# Shaping a nanobody against a PilZ domain

Our target is a PilZ domain-containing protein from Hyphomonas. The site we are looking at is a surface of beta strands and short loops, with a mix of charged and nonpolar residues.

Here is the target: MTTMNRRGRRTQLAETGLIRIGLFRKLQCEIRDVSPGGARIVIPEGAELPEEFRMRLPHFKTPRHCIRRWQCGSETGVEFKQD

And here is our starting nanobody: QVQLVESGGGLVQAGGSLRLSCAASGNISDSYIMGWYRQTPGSQRELVATILLYRGEPAGNTNYVDSVKGRFTISGDNAKNTVYLQMSSLKPEDTAVYYCNLGQIVGGFRIKDNYWGQGTQVTVSS

A model of the two together, with the target as the first chain:
């Protein structure tokens, strides 16, 4: 699996995010694109995301506070909120 | 700016079919969400169907409101920046003004601007 990077053409890698919903639910997602300001992700079919949630991503030291900005089918665009 | 041109509305009897078209022109981003919303007087616009489009790639994921699943099909032609809504098994409850919408995606994750068409009336008589 290859992940496209907007900073240029590089060997794409499959990356996985971990979404926390409330205290007890965790949801894995595929990261299709990521930048300092946000990410485009794929969630499992049938899964529901709240408008805001925390997500752990590769290459970030702490979980990001995410705001769901758009969703179409299984693809979702999220913006990272400054904590 | 982006302009949207809708067509295909009209009067049809219950059980019939209509096909709506919406063509987008102007300075459109490489990825965007297009779709159809509908509205009756005194109500807010309701999402009907949307489709994710990427320039140079096959049309992506779709989304439908439950009430039209199995009856309506959205499709897109990325090369023409055009989406179609095939409406079948129409019911009087589907009577509404149908609006095309285009939301531009920037940075892969954010909707920068939303554009709306002028609306096209769909009337389903019993």
């Amino acid at each position: 699996m290859t992940t496209m990077n907007r900073r240029g053409r590089r060997t794409q890698l499959a990356e996985t995010g971990l979404i926390r919903i409330g205290l007890f639910r965790k949801l894995q997602c595929e990261i299709r694109d990521v930048s300092p300001g946000g990410a485009r992700i794929v969630i499992p079919e049938g899964a529901e995301l709240p408008e805001e949630f925390r997500m752990r991503l590769p290459h970030f030291k702490t979980p990001r506070h995410c705001i769901r900005r758009w969703q179409c089918g299984s693809e979702t665009g999220v913006e990272f909120k400054q904590d | 700016q982006v302009q949207l041109v809708e067509s295909g509305g009209g009067l049809v009897q219950a059980g019939g079919s209509l096909r709506l078209s919406c063509a987008a022109s102007g300075n459109i981003s490489d990825s965007y969400i297009m779709g159809w919303y509908r509205q009756t007087p005194g109500s807010q616009r309701e999402l009907v169907a949307t489709i994710l489009l990427y320039r140079g790639e096959p049309a992506g994921n779709t989304n439908y409101v439950d009430s039209v699943k199995g009856r309506f099909t959205i499709s897109g032609d990325n090369a023409k920046n055009t989406v179609y809504l095939q409406m079948s098994s129409l019911k009087p409850e589907d009577t509404a003004v149908y609006y095309c919408n285009l939301g531009q995606i920037v940075g892969g994750f954010r909707i920068k601007d939303n554009y709306w068409g002028q609306g096209t009336q769909v009337t389903v008589s019993s």

All the structures are modelled, so every effect on binding is a prediction rather than a measurement. Numbering runs sequentially along each chain, with no antibody scheme. Changes are always in the binder, and each variant builds on the best design so far.

## The CDR2 and CDR3 loops

We begin with Ile51Met/Ile105Val, in CDR2 and CDR3. The starting design has no reliable placement on the target, so we have no contacts to consult. Predicted binding is reduced. The variant cannot be placed either, leaving the reason unclear.

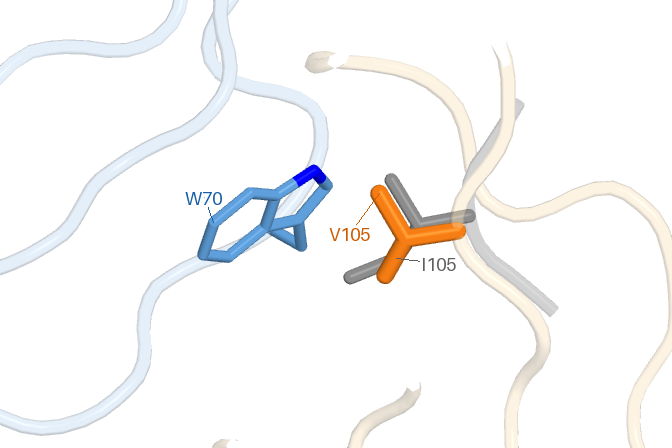
Here is Ile105Val by target Trp70, with the old side chain gray, the new one orange and the target blue. Here and below, any dashes link polar atoms that lie close in one sampled model; the text goes by what most predictions agree on, which may be fewer bonds.

Gly108Arg/Phe109Leu alters two CDR3 neighbours, again without known contacts. The pair is expected to hurt. No dependable binding mode appears to tell us why.

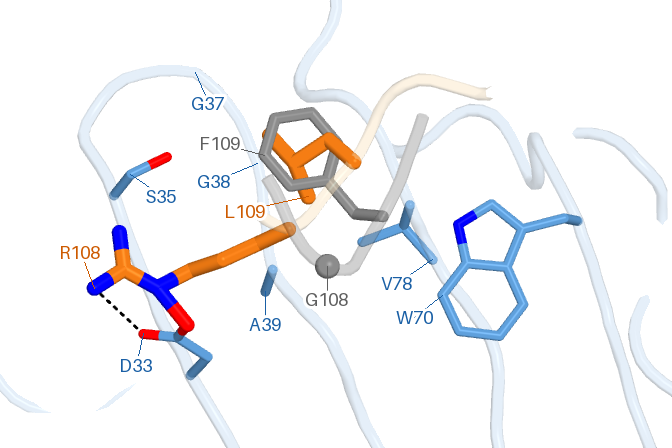
Gly108Arg/Phe109Leu appears with target Asp33, Ala39, Trp70 and Val78.

Still from the start, Arg55Lys/Gly108Val exchanges a positive residue in CDR2 and gives that glycine a small branched side chain. By the model, this variant is far more likely to bind, and we carry both changes forward. A defined complex emerges: Val108 rests against target Asp33, Ala39 and Arg40, and its backbone hydrogen-bonds to target Trp70. Lys55 has no consistent partner. Valine may fill space and steady the loop, though neither change is tested alone.

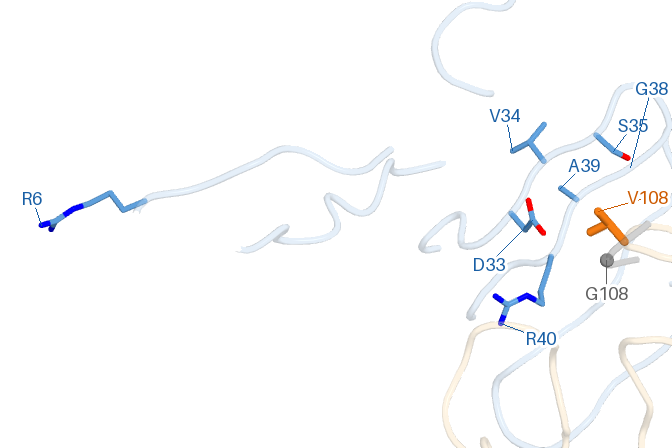
Gly108Val is shown among target residues including Asp33, Ala39 and Arg40.

## Around target Trp70 and Cys72

Ile33Phe enlarges a CDR1 residue that lies against target Trp70 and Cys72. This is predicted to destabilize the complex greatly. The model loses its clear placement, which suggests the ring fits poorly where isoleucine sits.

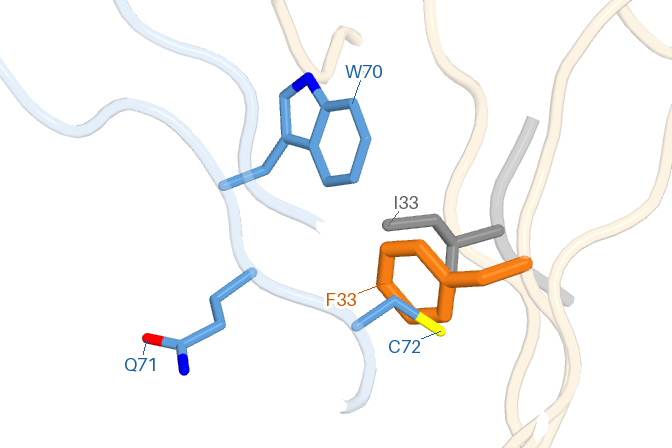
Ile33Phe is drawn beside target Trp70, Gln71 and Cys72.

Now consider Ile51Thr/Val108Leu. Ile51 only grazes target Cys72, while Val108 meets target Asp33, Ala39 and Arg40. The result is expected to be a weaker binder. Leu108 keeps the backbone hydrogen bond but trades target Arg40 for Val34. Although binder Phe109 gains target Arg69, binder Tyr54 and Glu57 lose Arg40, and Tyr54 loses its hydrogen bond to target Asp33. Perhaps the longer leucine disturbs that cluster.

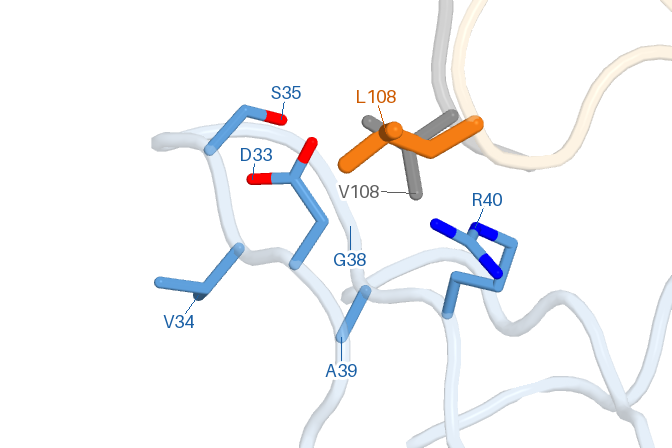
Val108Leu is shown with target Asp33, Val34, Ala39 and Arg40.

Ile33His/Phe109Ile replaces the isoleucine on target Trp70 and Cys72, along with the ring covering target Gly37, Gly38, Val78 and Glu79. Predicted binding is sharply reduced. With no trustworthy complex to inspect, we can suspect histidine's polarity, the loss of flat aromatic packing, or both.

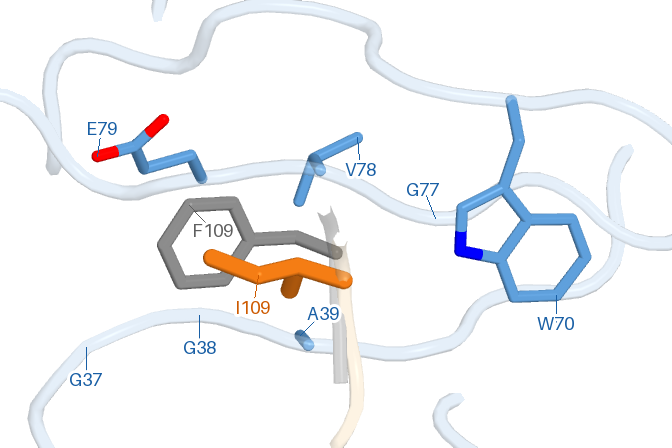
Phe109Ile appears near target Gly37, Gly38, Val78 and Glu79.

## The CDR2 side of the interface

In Thr50Asp/Ile51Val, both original residues just brush target Cys72. The changes are expected to hurt badly. The binding mode becomes uncertain, which such light contacts hardly explain; the new charge may be poorly accommodated within the nanobody.

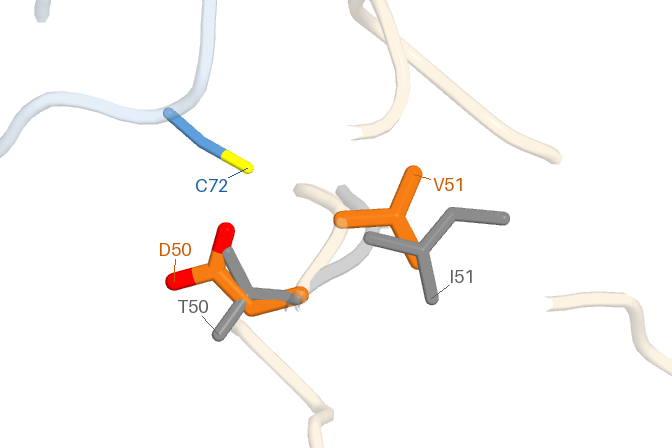
Thr50Asp/Ile51Val is overlaid on the earlier pose, beside target Cys72.

Thr50Val/Glu57Asn changes the same threonine and a glutamate that forms a salt bridge with target Arg40 while lying near the like-charged target Glu75. The model makes this variant less likely to bind. Val50 still skims Cys72, and Asn57 finds no lasting partner. Binder Tyr54 leaves Arg40 and switches its hydrogen bond from target Asp33 to Glu75. Val108 gains a backbone hydrogen bond to Arg40, but the lost contacts may outweigh both the gains and any relief from repulsion.

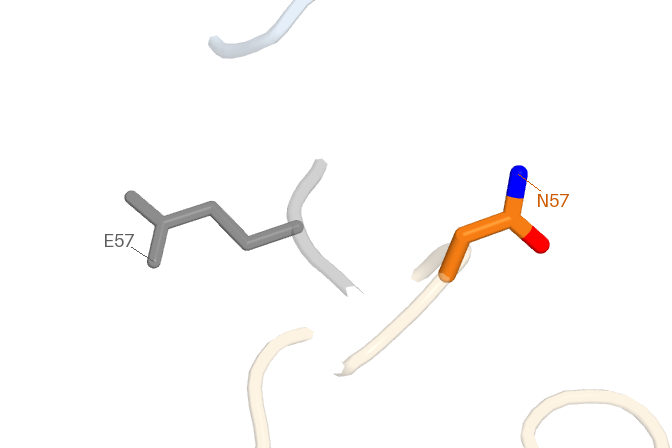
Glu57Asn is shown with the old binder overlaid on the new pose and no target residue near enough to draw.

Leu52Asn/Glu57Val replaces that glutamate and a leucine nestled against target Trp70, Cys72 and Glu75. We expect a much weaker binder. The model cannot settle on a placement, plausibly because a nonpolar contact turns polar just as the salt bridge disappears.

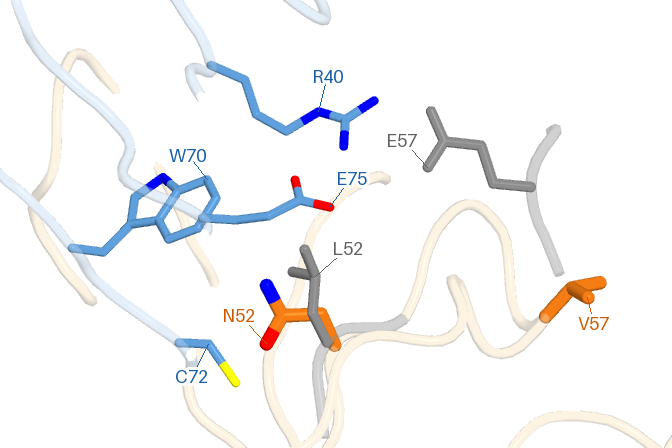
Leu52Asn/Glu57Val is overlaid on the earlier pose, with target Arg40, Trp70, Cys72 and Glu75.

Ile51Val/Leu52Val trims a carbon from both the isoleucine grazing target Cys72 and the leucine on target Trp70, Cys72 and Glu75. Predicted binding is greatly reduced. No convincing complex remains. Position 52 may need leucine's reach as well as its nonpolar character, though position 51 could contribute.

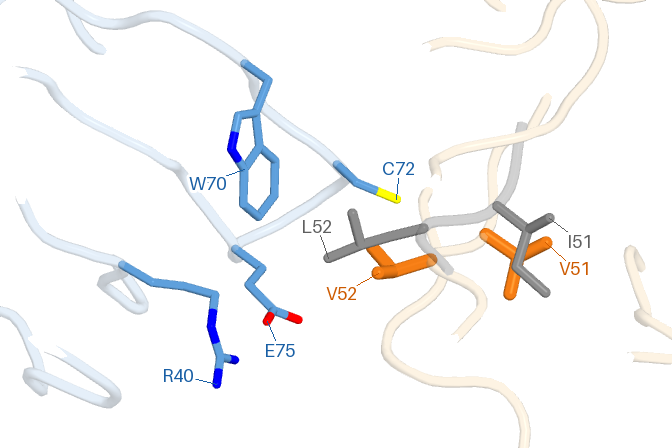
Ile51Val/Leu52Val appears with target Arg40, Trp70, Cys72 and Glu75.

Ile51Tyr puts a large aromatic residue at that marginal contact with target Cys72. It is predicted to stabilize the complex, and joins the best design so far. Tyr51 itself still hardly reaches the target, but contacts shift elsewhere. Binder Lys55 forms a salt bridge with target Asp33, Tyr54 meets target Trp70, and Phe109 reaches target Arg69. Meanwhile binder Glu57 loses its salt bridge, and Asn61 leaves target Ser74 and Glu75. The benefit looks indirect, perhaps through how CDR2 is seated.

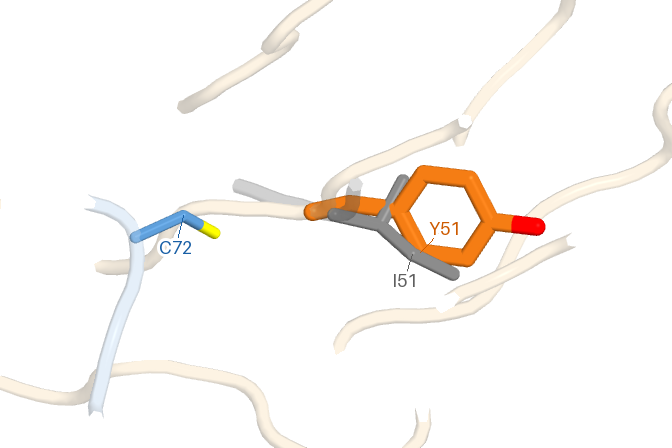
Ile51Tyr is drawn next to target Cys72.

## Across the target's strands

Val108Phe/Phe109Pro alters the valine on target Ala39 and Arg40 and the ring spanning target Gly37, Gly38, Arg69, Val78 and Glu79. By the model, binding becomes far less likely. The placement is no longer reliable. Phenylalanine may crowd position 108, while proline removes an aromatic ring and restricts the backbone.

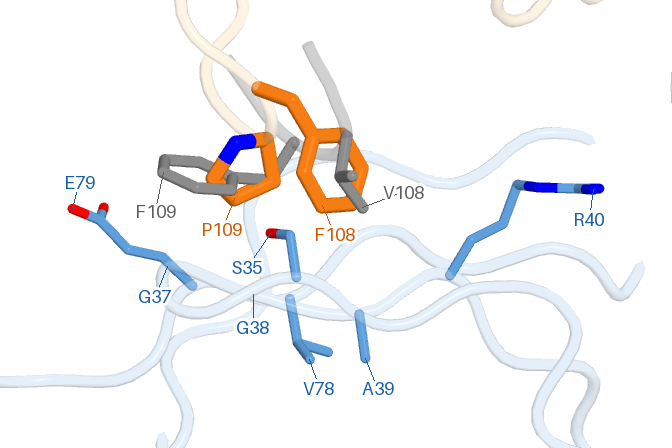
Val108Phe/Phe109Pro is shown with target Gly37, Gly38, Ala39, Arg40 and Val78.

With Ile33Tyr/Ile105Phe, two isoleucines touching target Trp70 become aromatic; Ile33 also meets target Cys72. This is expected to hurt severely. We get no clear binding mode, and the likely problem is excess bulk around the tryptophan.

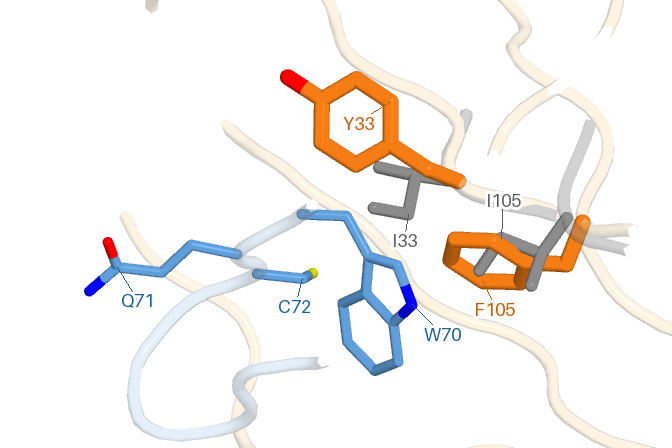
Ile33Tyr/Ile105Phe is overlaid on the earlier pose, by target Trp70, Gln71 and Cys72.

Ile33Ser/Tyr54Trp shrinks that CDR1 isoleucine and enlarges a tyrosine that hydrogen-bonds to target Asp33 and leans on target Arg40 and Trp70. The pair is predicted to destabilize the complex strongly. The nanobody's position becomes uncertain. Serine offers little nonpolar surface and tryptophan lacks tyrosine's hydroxyl, so either could be responsible.

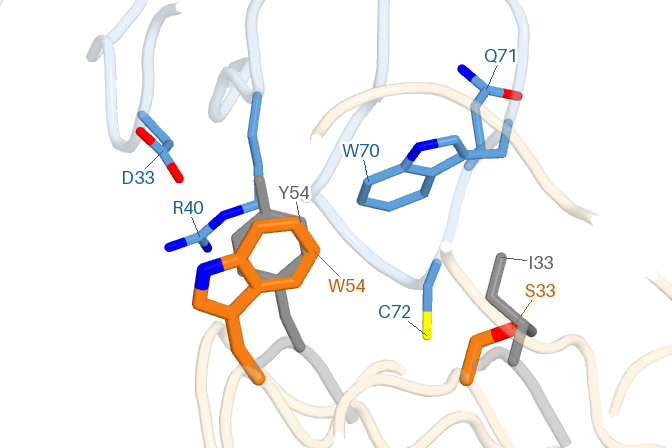
Ile33Ser/Tyr54Trp appears with target Asp33, Arg40, Trp70 and Cys72.

Tyr51Met/Gly103Leu changes the tyrosine brushing target Cys72 and a CDR3 glycine with no regular target contact. Predicted binding is improved, and we keep both changes. Met51 remains marginal and Leu103 gains no steady partner, so the contacts leave this unexplained. Packing within the nanobody is one possibility.

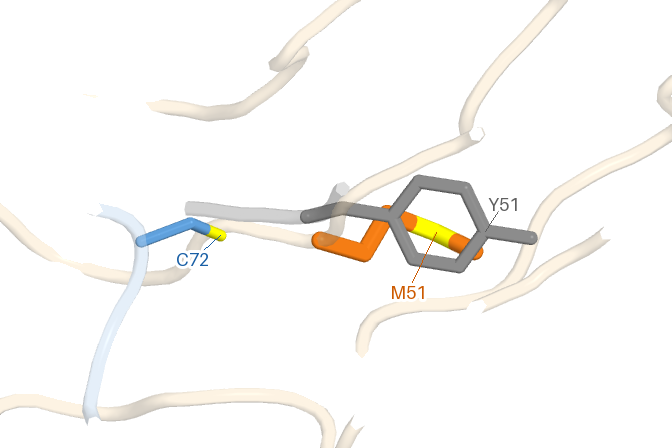
Tyr51Met is drawn beside target Cys72.

Phe109Trp enlarges the ring lying over target Gly37, Gly38, Arg69, Val78 and Glu79. Predicted binding is essentially unchanged, so phenylalanine stays. Tryptophan hydrogen-bonds to the Gly37 backbone and keeps the other packing partners, suggesting that this patch accepts either ring.

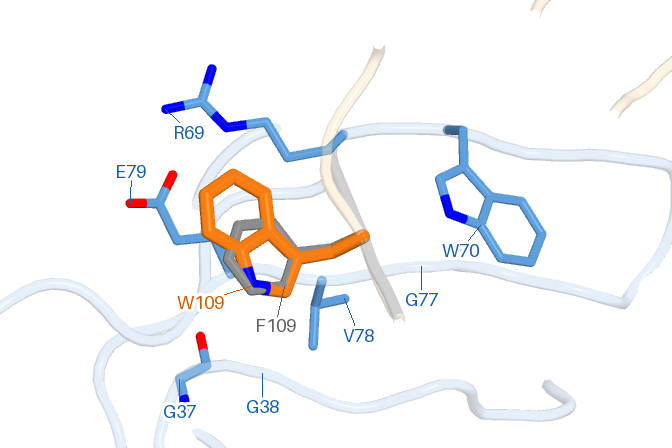
Phe109Trp is shown with target Gly37, Gly38, Arg69, Val78 and Glu79.

## The whole interface

The best design overall carries Ile51Met/Arg55Lys/Gly103Leu/Gly108Val and is expected to be a far stronger binder than the start.

Here is its sequence: QVQLVESGGGLVQAGGSLRLSCAASGNISDSYIMGWYRQTPGSQRELVATMLLYKGEPAGNTNYVDSVKGRFTISGDNAKNTVYLQMSSLKPEDTAVYYCNLLQIVGVFRIKDNYWGQGTQVTVSS

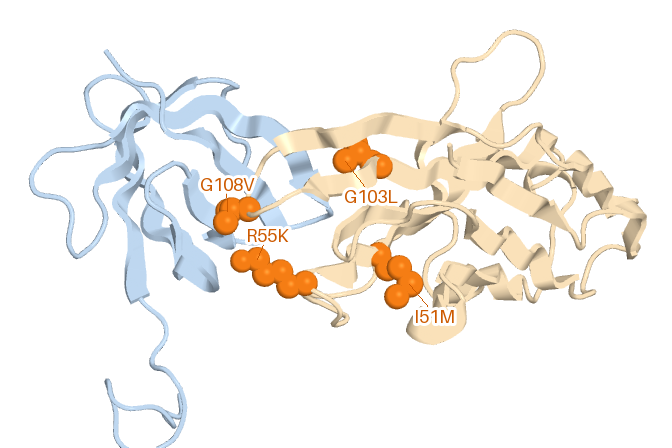
The final complex shows the target in pale blue and the binder in pale orange, with side chains changed from the start as orange spheres.

So what does this target want? The predictions favor aliphatic side chains around its Trp70, supplied by binder Ile33, Leu52, Ile105 and Ile111, with the first two also covering target Cys72. They favor a compact valine at binder position 108, with its backbone bonded to Trp70, and phenylalanine or tryptophan at 109, over the target's glycines. Binder Tyr54 and Lys55 offer target Asp33 a hydrogen bond and an opposite charge. Met51 and Leu103 are favored as a pair, despite making little contact.

The predictions argue against an aromatic ring at binder position 33. Less certainly, since these changes come in pairs, they also discourage polar residues at 33, shorter or polar ones at 52, a negative charge at 50, extra bulk at 54, 105 or 108, and a nonaromatic residue at 109.